# A minibinder against a Streptomyces replication-relaxation family protein

The target was a replication-relaxation family protein from Streptomyces, possibly a single domain of it. Its site comprised one face of a helix and a neighbouring strand with its flanking loops.

Target sequence: MAASKTGLREHGLALVDTVIALHQAQLADHADWRVEAPHPTPAGNLLPDGVVLLADGSSAFVEIDRTMSYARLIAKLERYDAYRGAPAAGRGNATRPPRSHWQENYAGPSLDRPFPPVLFVFAPARRRAAPDTREAAFHERAGRVGSVDYRLTVATTTLALLTEHGAGRAVWRVVGNHRGEERRTMAALPKAR

Starting binder, 63 residues: MKFILRVNGKKVHVENVDQVDASPGYSVIVTDKDGNYIELVFDSEEQRDRAKEIIELLAEYLR

Predicted complex (target, then binder):
């Protein structure tokens, strides 16, 4: 399963544009952007398109979608939930209980940060419905995934909104939000439980 | 502008990247402007190719 050179470049450009938009909006720290970082689950590694350190010290997962089926997008949410629930590695000790991978990497030294939000960016691709159409269809389907409303914060935007309006504007839709098409700023996203 | 990517557990200072080369064994050699290099090794050709593309694109943006 090899991506074409054009598809690989277009996916990479969308990711780079997304991170730059976050930096331009002063939402992301330029010093801590991860790519191809494995995140263990019982079913194998989850590989976010990117993990970004936000200016407030929290992290966010970034997923670029150009071509994935809705079934695969929903499966990816289930993989994030499995990652969140993955058991702690190691044994811990009297002064430090064992921590799961996400707790070690994203919860902060006091375990006071919630599980990071998962940010989907819908980008154009040939022979695919427009990004806003795919975003809407994703919301309809993802709203039925129980973990989304309880354990995960999932938000979406389109690449065009990021590049034309800015990542700091009200460009993000929250999955499971029954207000329909309402968009929020990143600061207004709900925190995961 | 300083820009650090964390790739394969290593820090890549993208503002200082000169050259990025794919090599056998699902690896990428990233050479900086001072001639220093690092080797990034991945679990698959697909991961390697995605990482290489991202590093190249961001380095081009920062030129």
């Amino acid at each position: 399963m090899a991506a074409s050179k054009t598809g690989l470049r277009e996916h990479g450009l969308a990711l780079v544009d997304t991170v730059i938009a976050l930096h331009q909006a002063q939402l992301a720290d330029h010093a801590d952007w991860r790519v191809e970082a494995p995140h263990p689950t019982p079913a194998g590694n989850l590989l976010p398109d990117g993990v970004v350190l936000l200016a407030d010290g929290s992290s966010a997962f970034v997923e670029i979608d150009r071509t994935m089926s809705y079934a695969r997008l929903i499966a990816k949410l289930e993989r994030y939930d499995a990652y969140r629930g993955a058991p702690a590695a190691g044994r811990g000790n009297a002064t430090r209980p064992p921590r799961s991978h996400w707790q070690e990497n994203y919860a902060g030294p006091s375990l006071d940060r919630p599980f990071p939000p998962v940010l989907f960016v819908f980008a154009p691709a040939r022979r695919r419905a427009a990004p806003d159409t795919r975003e809407a269809a994703f919301h309809e389907r993802a709203g039925r995934v129980g973990s989304v409303d309880y354990r995960l914060t999932v938000a979406t935007t389109t690449l065009a909104l990021l590049t034309e309006h800015g990542a700091g504007r009200a460009v993000w839709r929250v999955v499971g939000n029954h207000r329909g098409e309402e968009r929020r700023t990143m600061a207004a996203l709900p925190k995961a439980r | 502008m300083k820009f650090i990517l964390r790739v394969n557990g290593k820090k890549v200072h993208v503002e200082n990247v000169d050259q990025v080369d794919a090599s056998p064994g699902y690896s990428v050699i990233v050479t900086d402007k001072d001639g220093n290099y690092i080797e990034l090794v991945f679990d698959s050709e697909e991961q390697r190719d995605r990482a290489k593309e991202i590093i190249e694109l961001l380095a081009e943006y920062l030129r």

All structures and effects on binding described here came from a predictive model, and none was measured. Each step mutated the parent sequence, meaning the best design up to that point.

## The binder's first strand and helix

In step 1, the helix mutation R50Y underperformed in silico. The arginine had formed a salt bridge with target E36. Tyrosine still lay against target L8 and E36 and reached H11, but it had no charge to offer, and binder Q47 also lost its hydrogen bond to E36. The extra packing apparently could not replace these polar interactions.

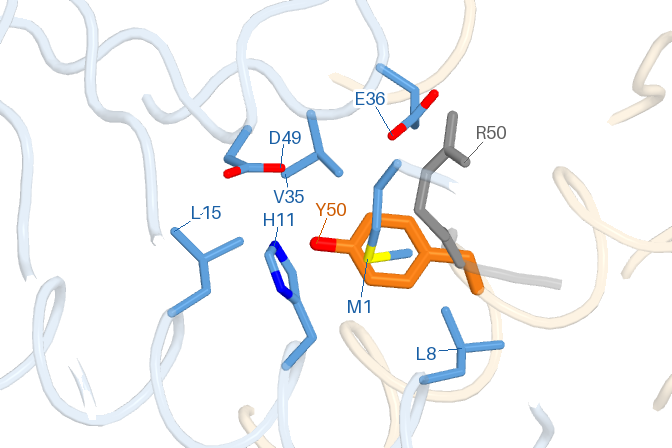
R50Y near target L8, H11 and E36, with the old side chain in gray, the new one in orange and target residues in blue. The close-ups each come from a single predicted structure, whose polar contacts are dashed; only those that persist from model to model count as bonds in the text.

Step 2, M1L+F3L+L5M+F42I, was predicted to bind far more weakly. Binder F3, just before the first strand, had rested against target V19, H30 and W33, whereas leucine met A31 instead. Binder residue 5 shifted from target W33 to V35, and residue 42 left E36. Reduced hydrophobic cover of W33 may have contributed.

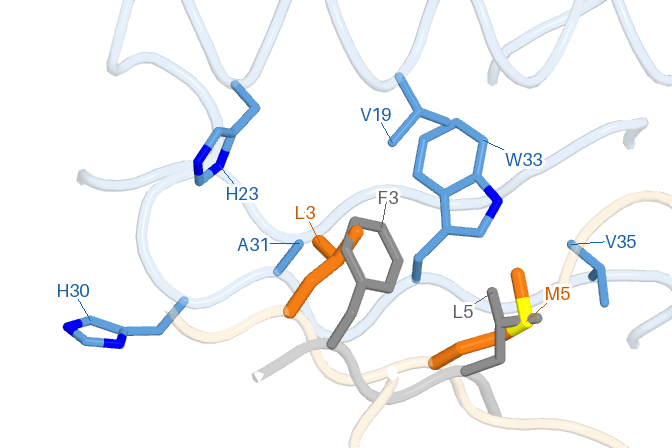
F3L+L5M with target V19, H30, A31, W33 and V35.

With L5A+Q47L+D49Q+E53A, step 3 was much less likely to bind, by the model, which could not place the binder reliably. The mutations shortened the side chain facing target W33 and removed the groups that bonded to target E36 and R9. Their separate costs were unknown.

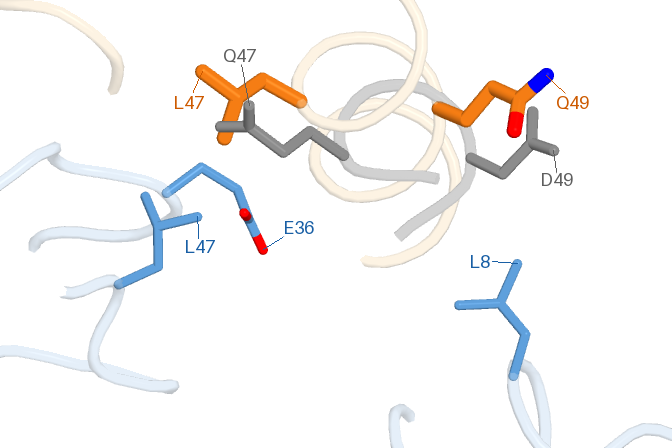
Q47L+D49Q beside target L8, E36 and L47.

Step 4 introduced K2R+I4N+R6M+F42Q and was predicted to bind more weakly. Methionine at strand position 6 kept the backbone hydrogen bonds to target W33 and V35 but gave up the salt bridge to D32. Binder residue 4 also lost its backbone bond to target H30, so a looser strand pairing was a plausible cause.

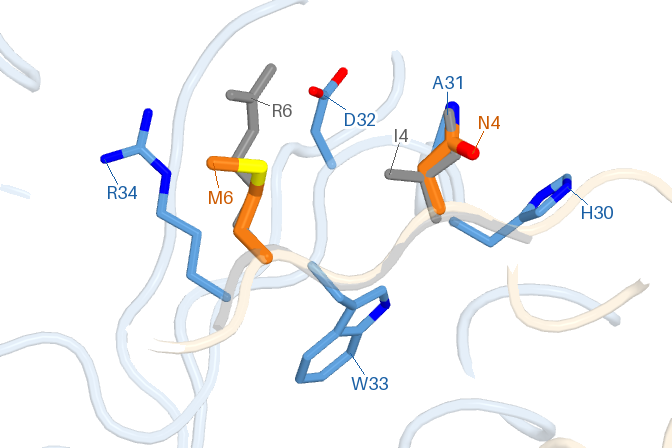
I4N+R6M along target H30 to R34.

L5Q+R6K+E46D+L57F, in step 5, underperformed badly in silico and left the binding position uncertain. It put a polar amide where leucine had met target W33, and a bulky ring where the binder helix had met target G12 and L13. Either could have disturbed the fit.

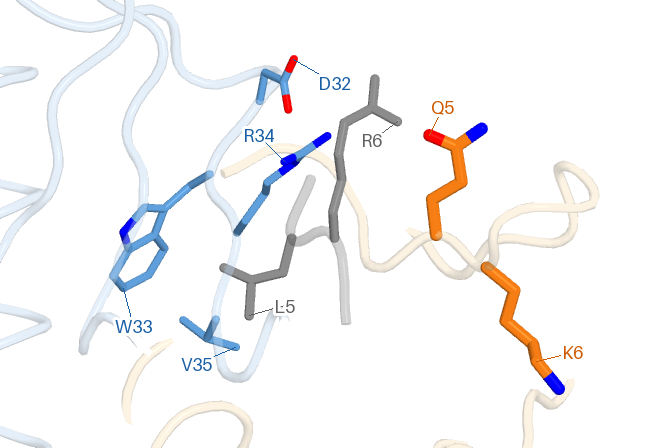
L5Q+R6K laid onto the parent's pose, with target D32 to V35.

Step 6 made the single mutation L5N, and predicted binding fell sharply. Again no dependable complex emerged, so changing this strand position alone was enough to unsettle the model. Asparagine is close to leucine in size but polar, which probably made it a poor partner for the ring of target W33.

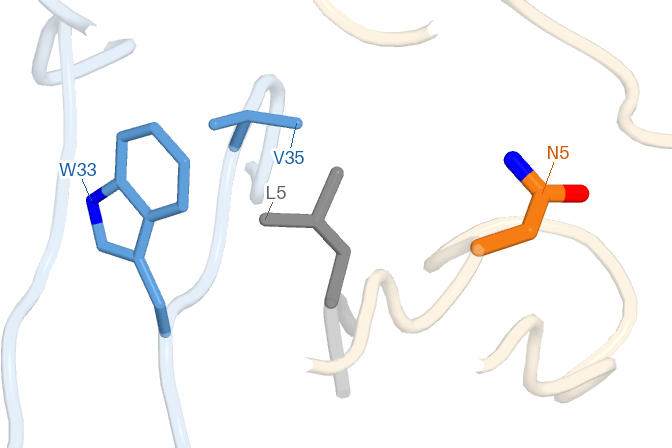
L5N superimposed on the parent's pose, beside target W33 and V35.

In step 7, K2D+N8S+D49A+A51L was less likely to bind, by the model. All four original residues had only grazed the target. The larger L51 reached target V35 and E36, while binder F42 and Q47 lost their packing against E36, suggesting that the leucine crowded its neighbours.

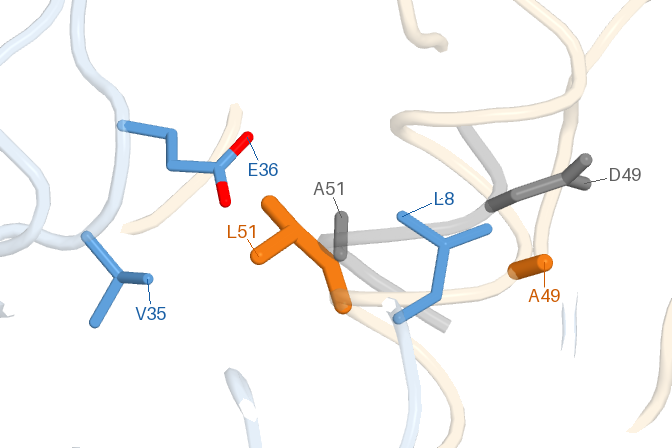
D49A+A51L near target L8, V35 and E36.

Step 8, F3Y+Q47E+R50E+Y61F, fell far below the parent sequence in silico, with no trustworthy arrangement of the chains. Both polar partners of target E36 had become acidic, making repulsion a reasonable explanation, although the aromatic swaps may also have mattered.

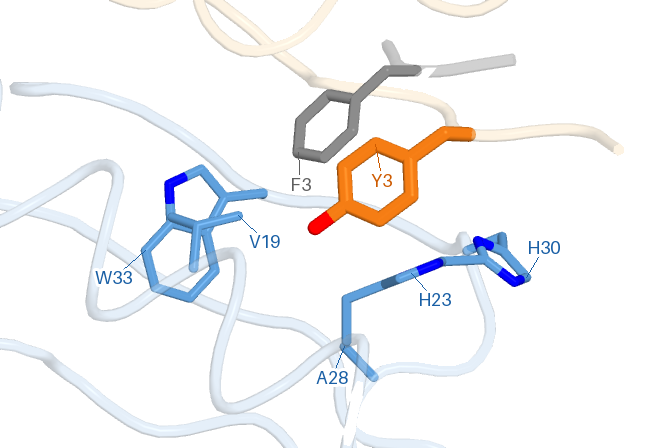
F3Y among target V19, H23, H30 and W33.

## The loop after the strand and the central contacts

Step 9, N8D, outperformed the starting design in silico and became the parent sequence. The asparagine, in the loop after the binder's first strand, had only brushed target V35, and aspartate made no persistent contact. The contacts did not explain the gain.

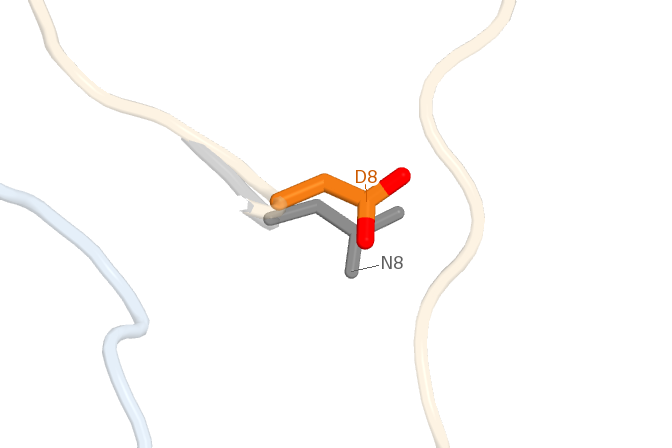
N8D, with no target residue close enough to be drawn.

Step 10 repeated R50Y on the new parent sequence and was predicted to bind much more weakly. As before, tyrosine reached target H11, while target E36 lost both its salt bridge and its hydrogen bond from binder Q47. Binder V7 also came away from target V35. Both backgrounds thus pointed to a need for positive charge opposite E36.

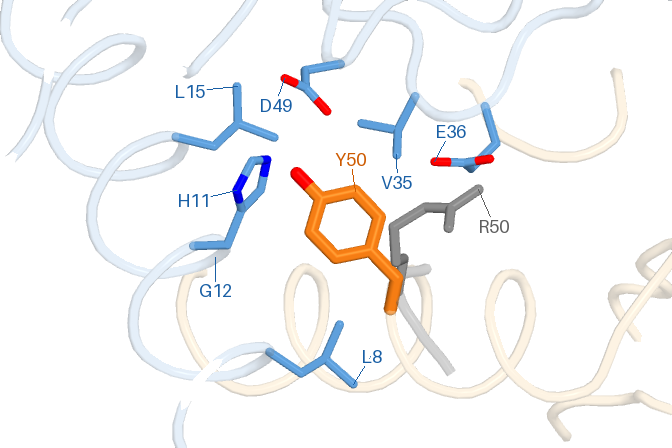
R50Y with target L8, H11, V35 and E36.

F3A+R6M+I54L+L58I made step 11 far less likely to bind, by the model. Alanine could not cover target V19 and W33 as the phenylalanine ring had, and methionine again forfeited the salt bridge to D32. The helix made new contacts with target V35, W33 and R9, but these evidently did not compensate.

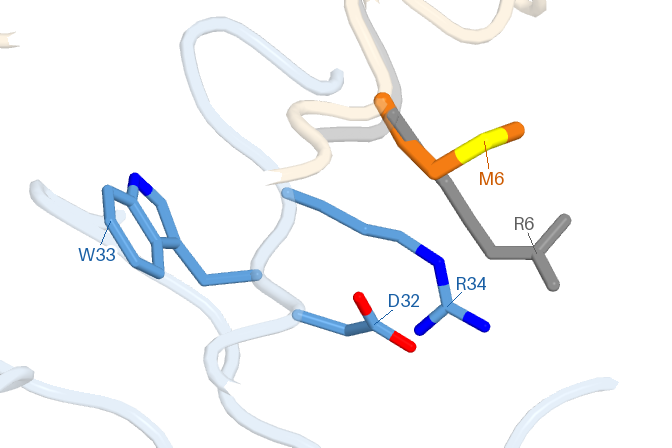
R6M opposite target D32, W33 and R34.

In step 12, F42H+R50T+E53K+L57A underperformed heavily in silico. The binder helix lost its salt bridges to target E36 and R9, and the new lysine placed a positive charge against R9. Binder residue 57 traded target G12 and L13 for V16. Poorer charge matching was a likely contributor.

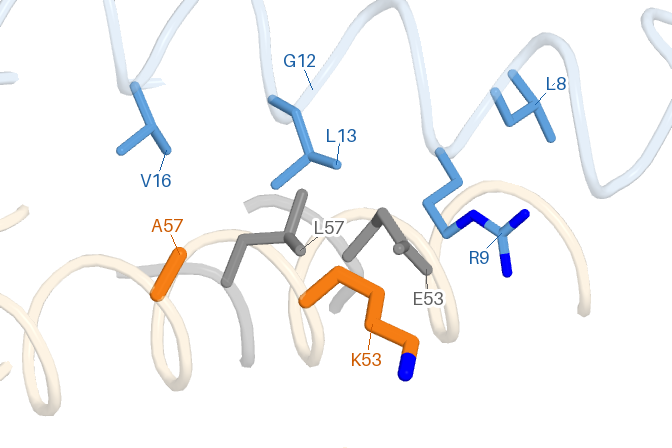
E53K+L57A facing target L8, R9, G12, L13 and V16.

Much weaker binding was predicted for step 13, L5E+R6K+Q47V+L58F, and the model found no convincing placement. A charge replaced the leucine beside target W33, and valine could not supply the side-chain hydrogen bond to E36. The result agreed with L5N, without isolating a cause.

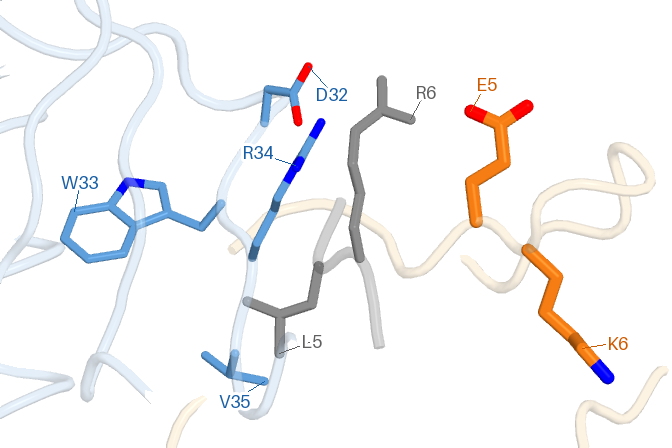
L5E+R6K overlaid on the parent's pose, with target D32 to V35.

## The helix face and its edges

Step 14, F42V+E53D+I54T+E56D, was predicted to bind more tightly, and all four mutations joined N8D in the parent sequence. Direct contact actually decreased. Binder V42 only skimmed target E36, D53 lacked the former salt bridge to target R9, and T54 sat loosely by target L15 and V16 where isoleucine had pressed against G12 and L15. Binder residue 56 stayed off the interface. These contacts offered no clear reason for the improvement.

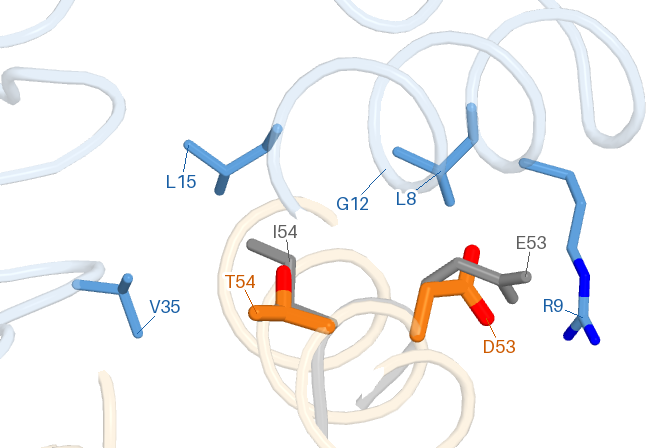
E53D+I54T near target L8, R9, G12 and L15.

In step 15, F3Y+R50F+L57E+Y61I was much less likely to bind, by the model, and its position on the target was unresolved. It removed the charge paired with target E36 and put an acid where leucine had covered G12 and L13. Both aromatic residues beside target I20 changed too, so no single loss could be blamed.

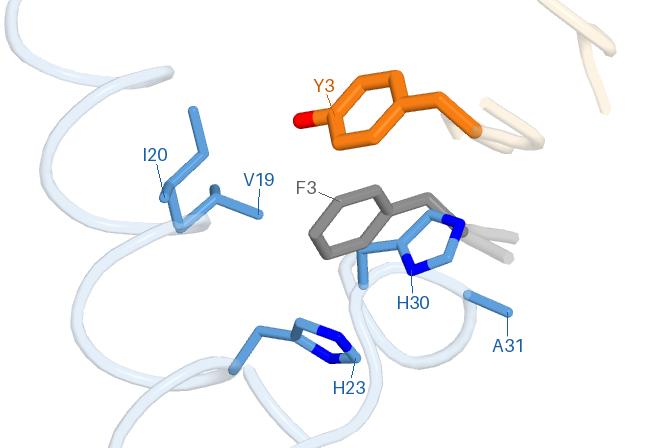
F3Y beside target V19, I20 and H23.

Step 16, the reversion T54I, underperformed in silico. Isoleucine made firmer contact with target L15 and V35, yet this isolated comparison favored threonine. The smaller side chain may have let the surrounding interface settle better, and I54T probably supplied some of the gain in step 14.

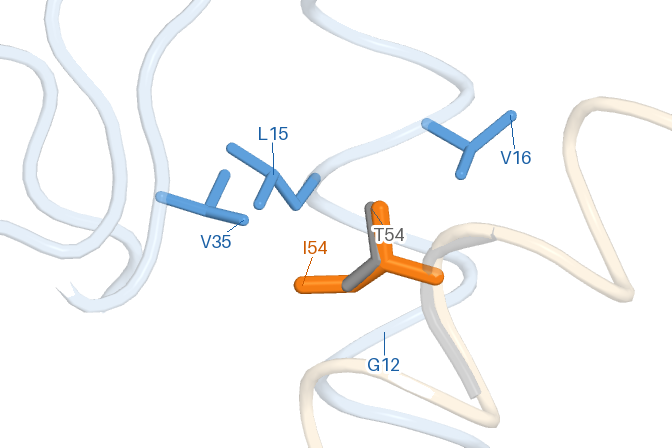
T54I with target G12, L15, V16 and V35.

E46M, in step 17, left predicted binding essentially unchanged and was not carried forward. Neither side chain held a steady contact with the target, consistent with a helix position outside the interface.

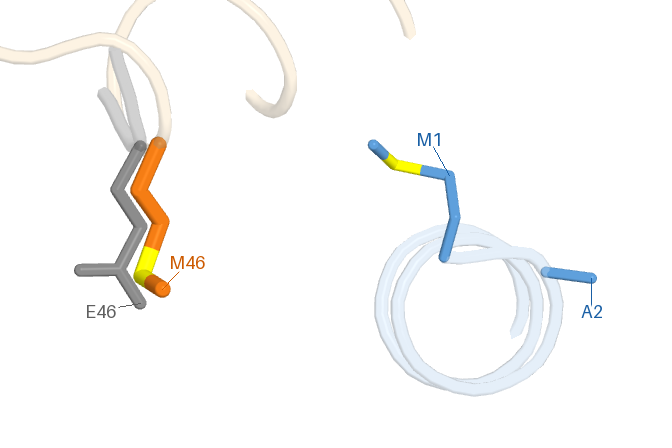
E46M near target M1 and A2.

Step 18 combined I4V+V42I+L57M+Y61W and was predicted to bind far more weakly. Methionine and tryptophan kept the old helix contacts and added target V16 and H23, respectively. On the strand, a backbone bond from binder residue 4 moved from target A31 to H30, and binder R6 came near the like-charged target R34. The new side chains may have shifted the binder unfavorably, though their effects could not be separated.

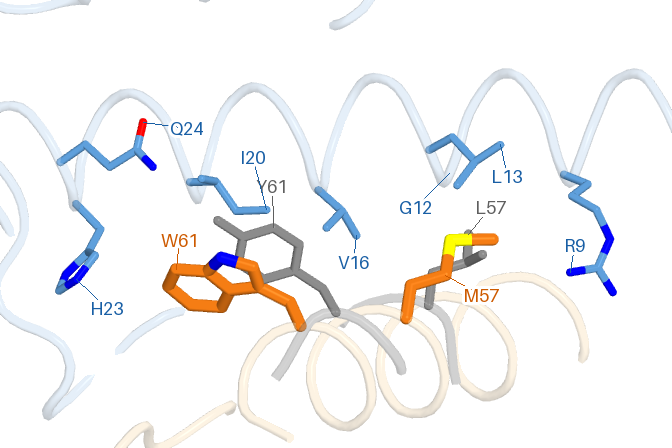
L57M+Y61W along target G12, L13, V16, I20 and H23.

## The whole interface

The best design was that of step 14, carrying N8D+F42V+E53D+I54T+E56D. It far outperformed the starting binder in silico, and its interface was modelled with confidence.

Final sequence: MKFILRVDGKKVHVENVDQVDASPGYSVIVTDKDGNYIELVVDSEEQRDRAKDTIDLLAEYLR

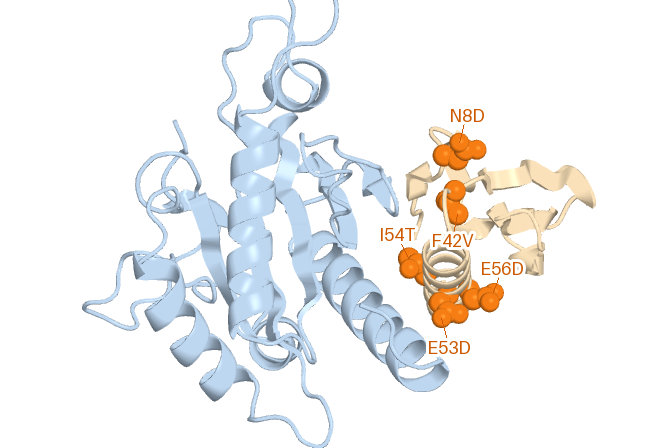
The final complex, with the target in pale blue, the binder in pale orange and side chains that differ from the start as orange spheres.

The predictions favored a binder strand paired through the backbone of I4 and R6 with target A31, W33 and V35. Along it, they favored hydrophobic L5 against target W33 and V35, and positive R6 opposite D32. On the binder helix, Q47 gave target E36 a hydrogen bond and R50 gave it a salt bridge, while E60 paired with target R9. Aromatic F3 and Y61 and aliphatic L57 and L58 covered the target helix from R9 to H23. Single mutations supported L5 and R50, as well as a small threonine at 54 and aspartate at loop position 8. Evidence for the rest came from combined mutations or modelled contacts alone.

The predictions argued against polar residues at binder position 5, loss of the positive charge at 50 and, less directly, acids facing target E36. They also gave no support to adding bulk simply to touch more of the target.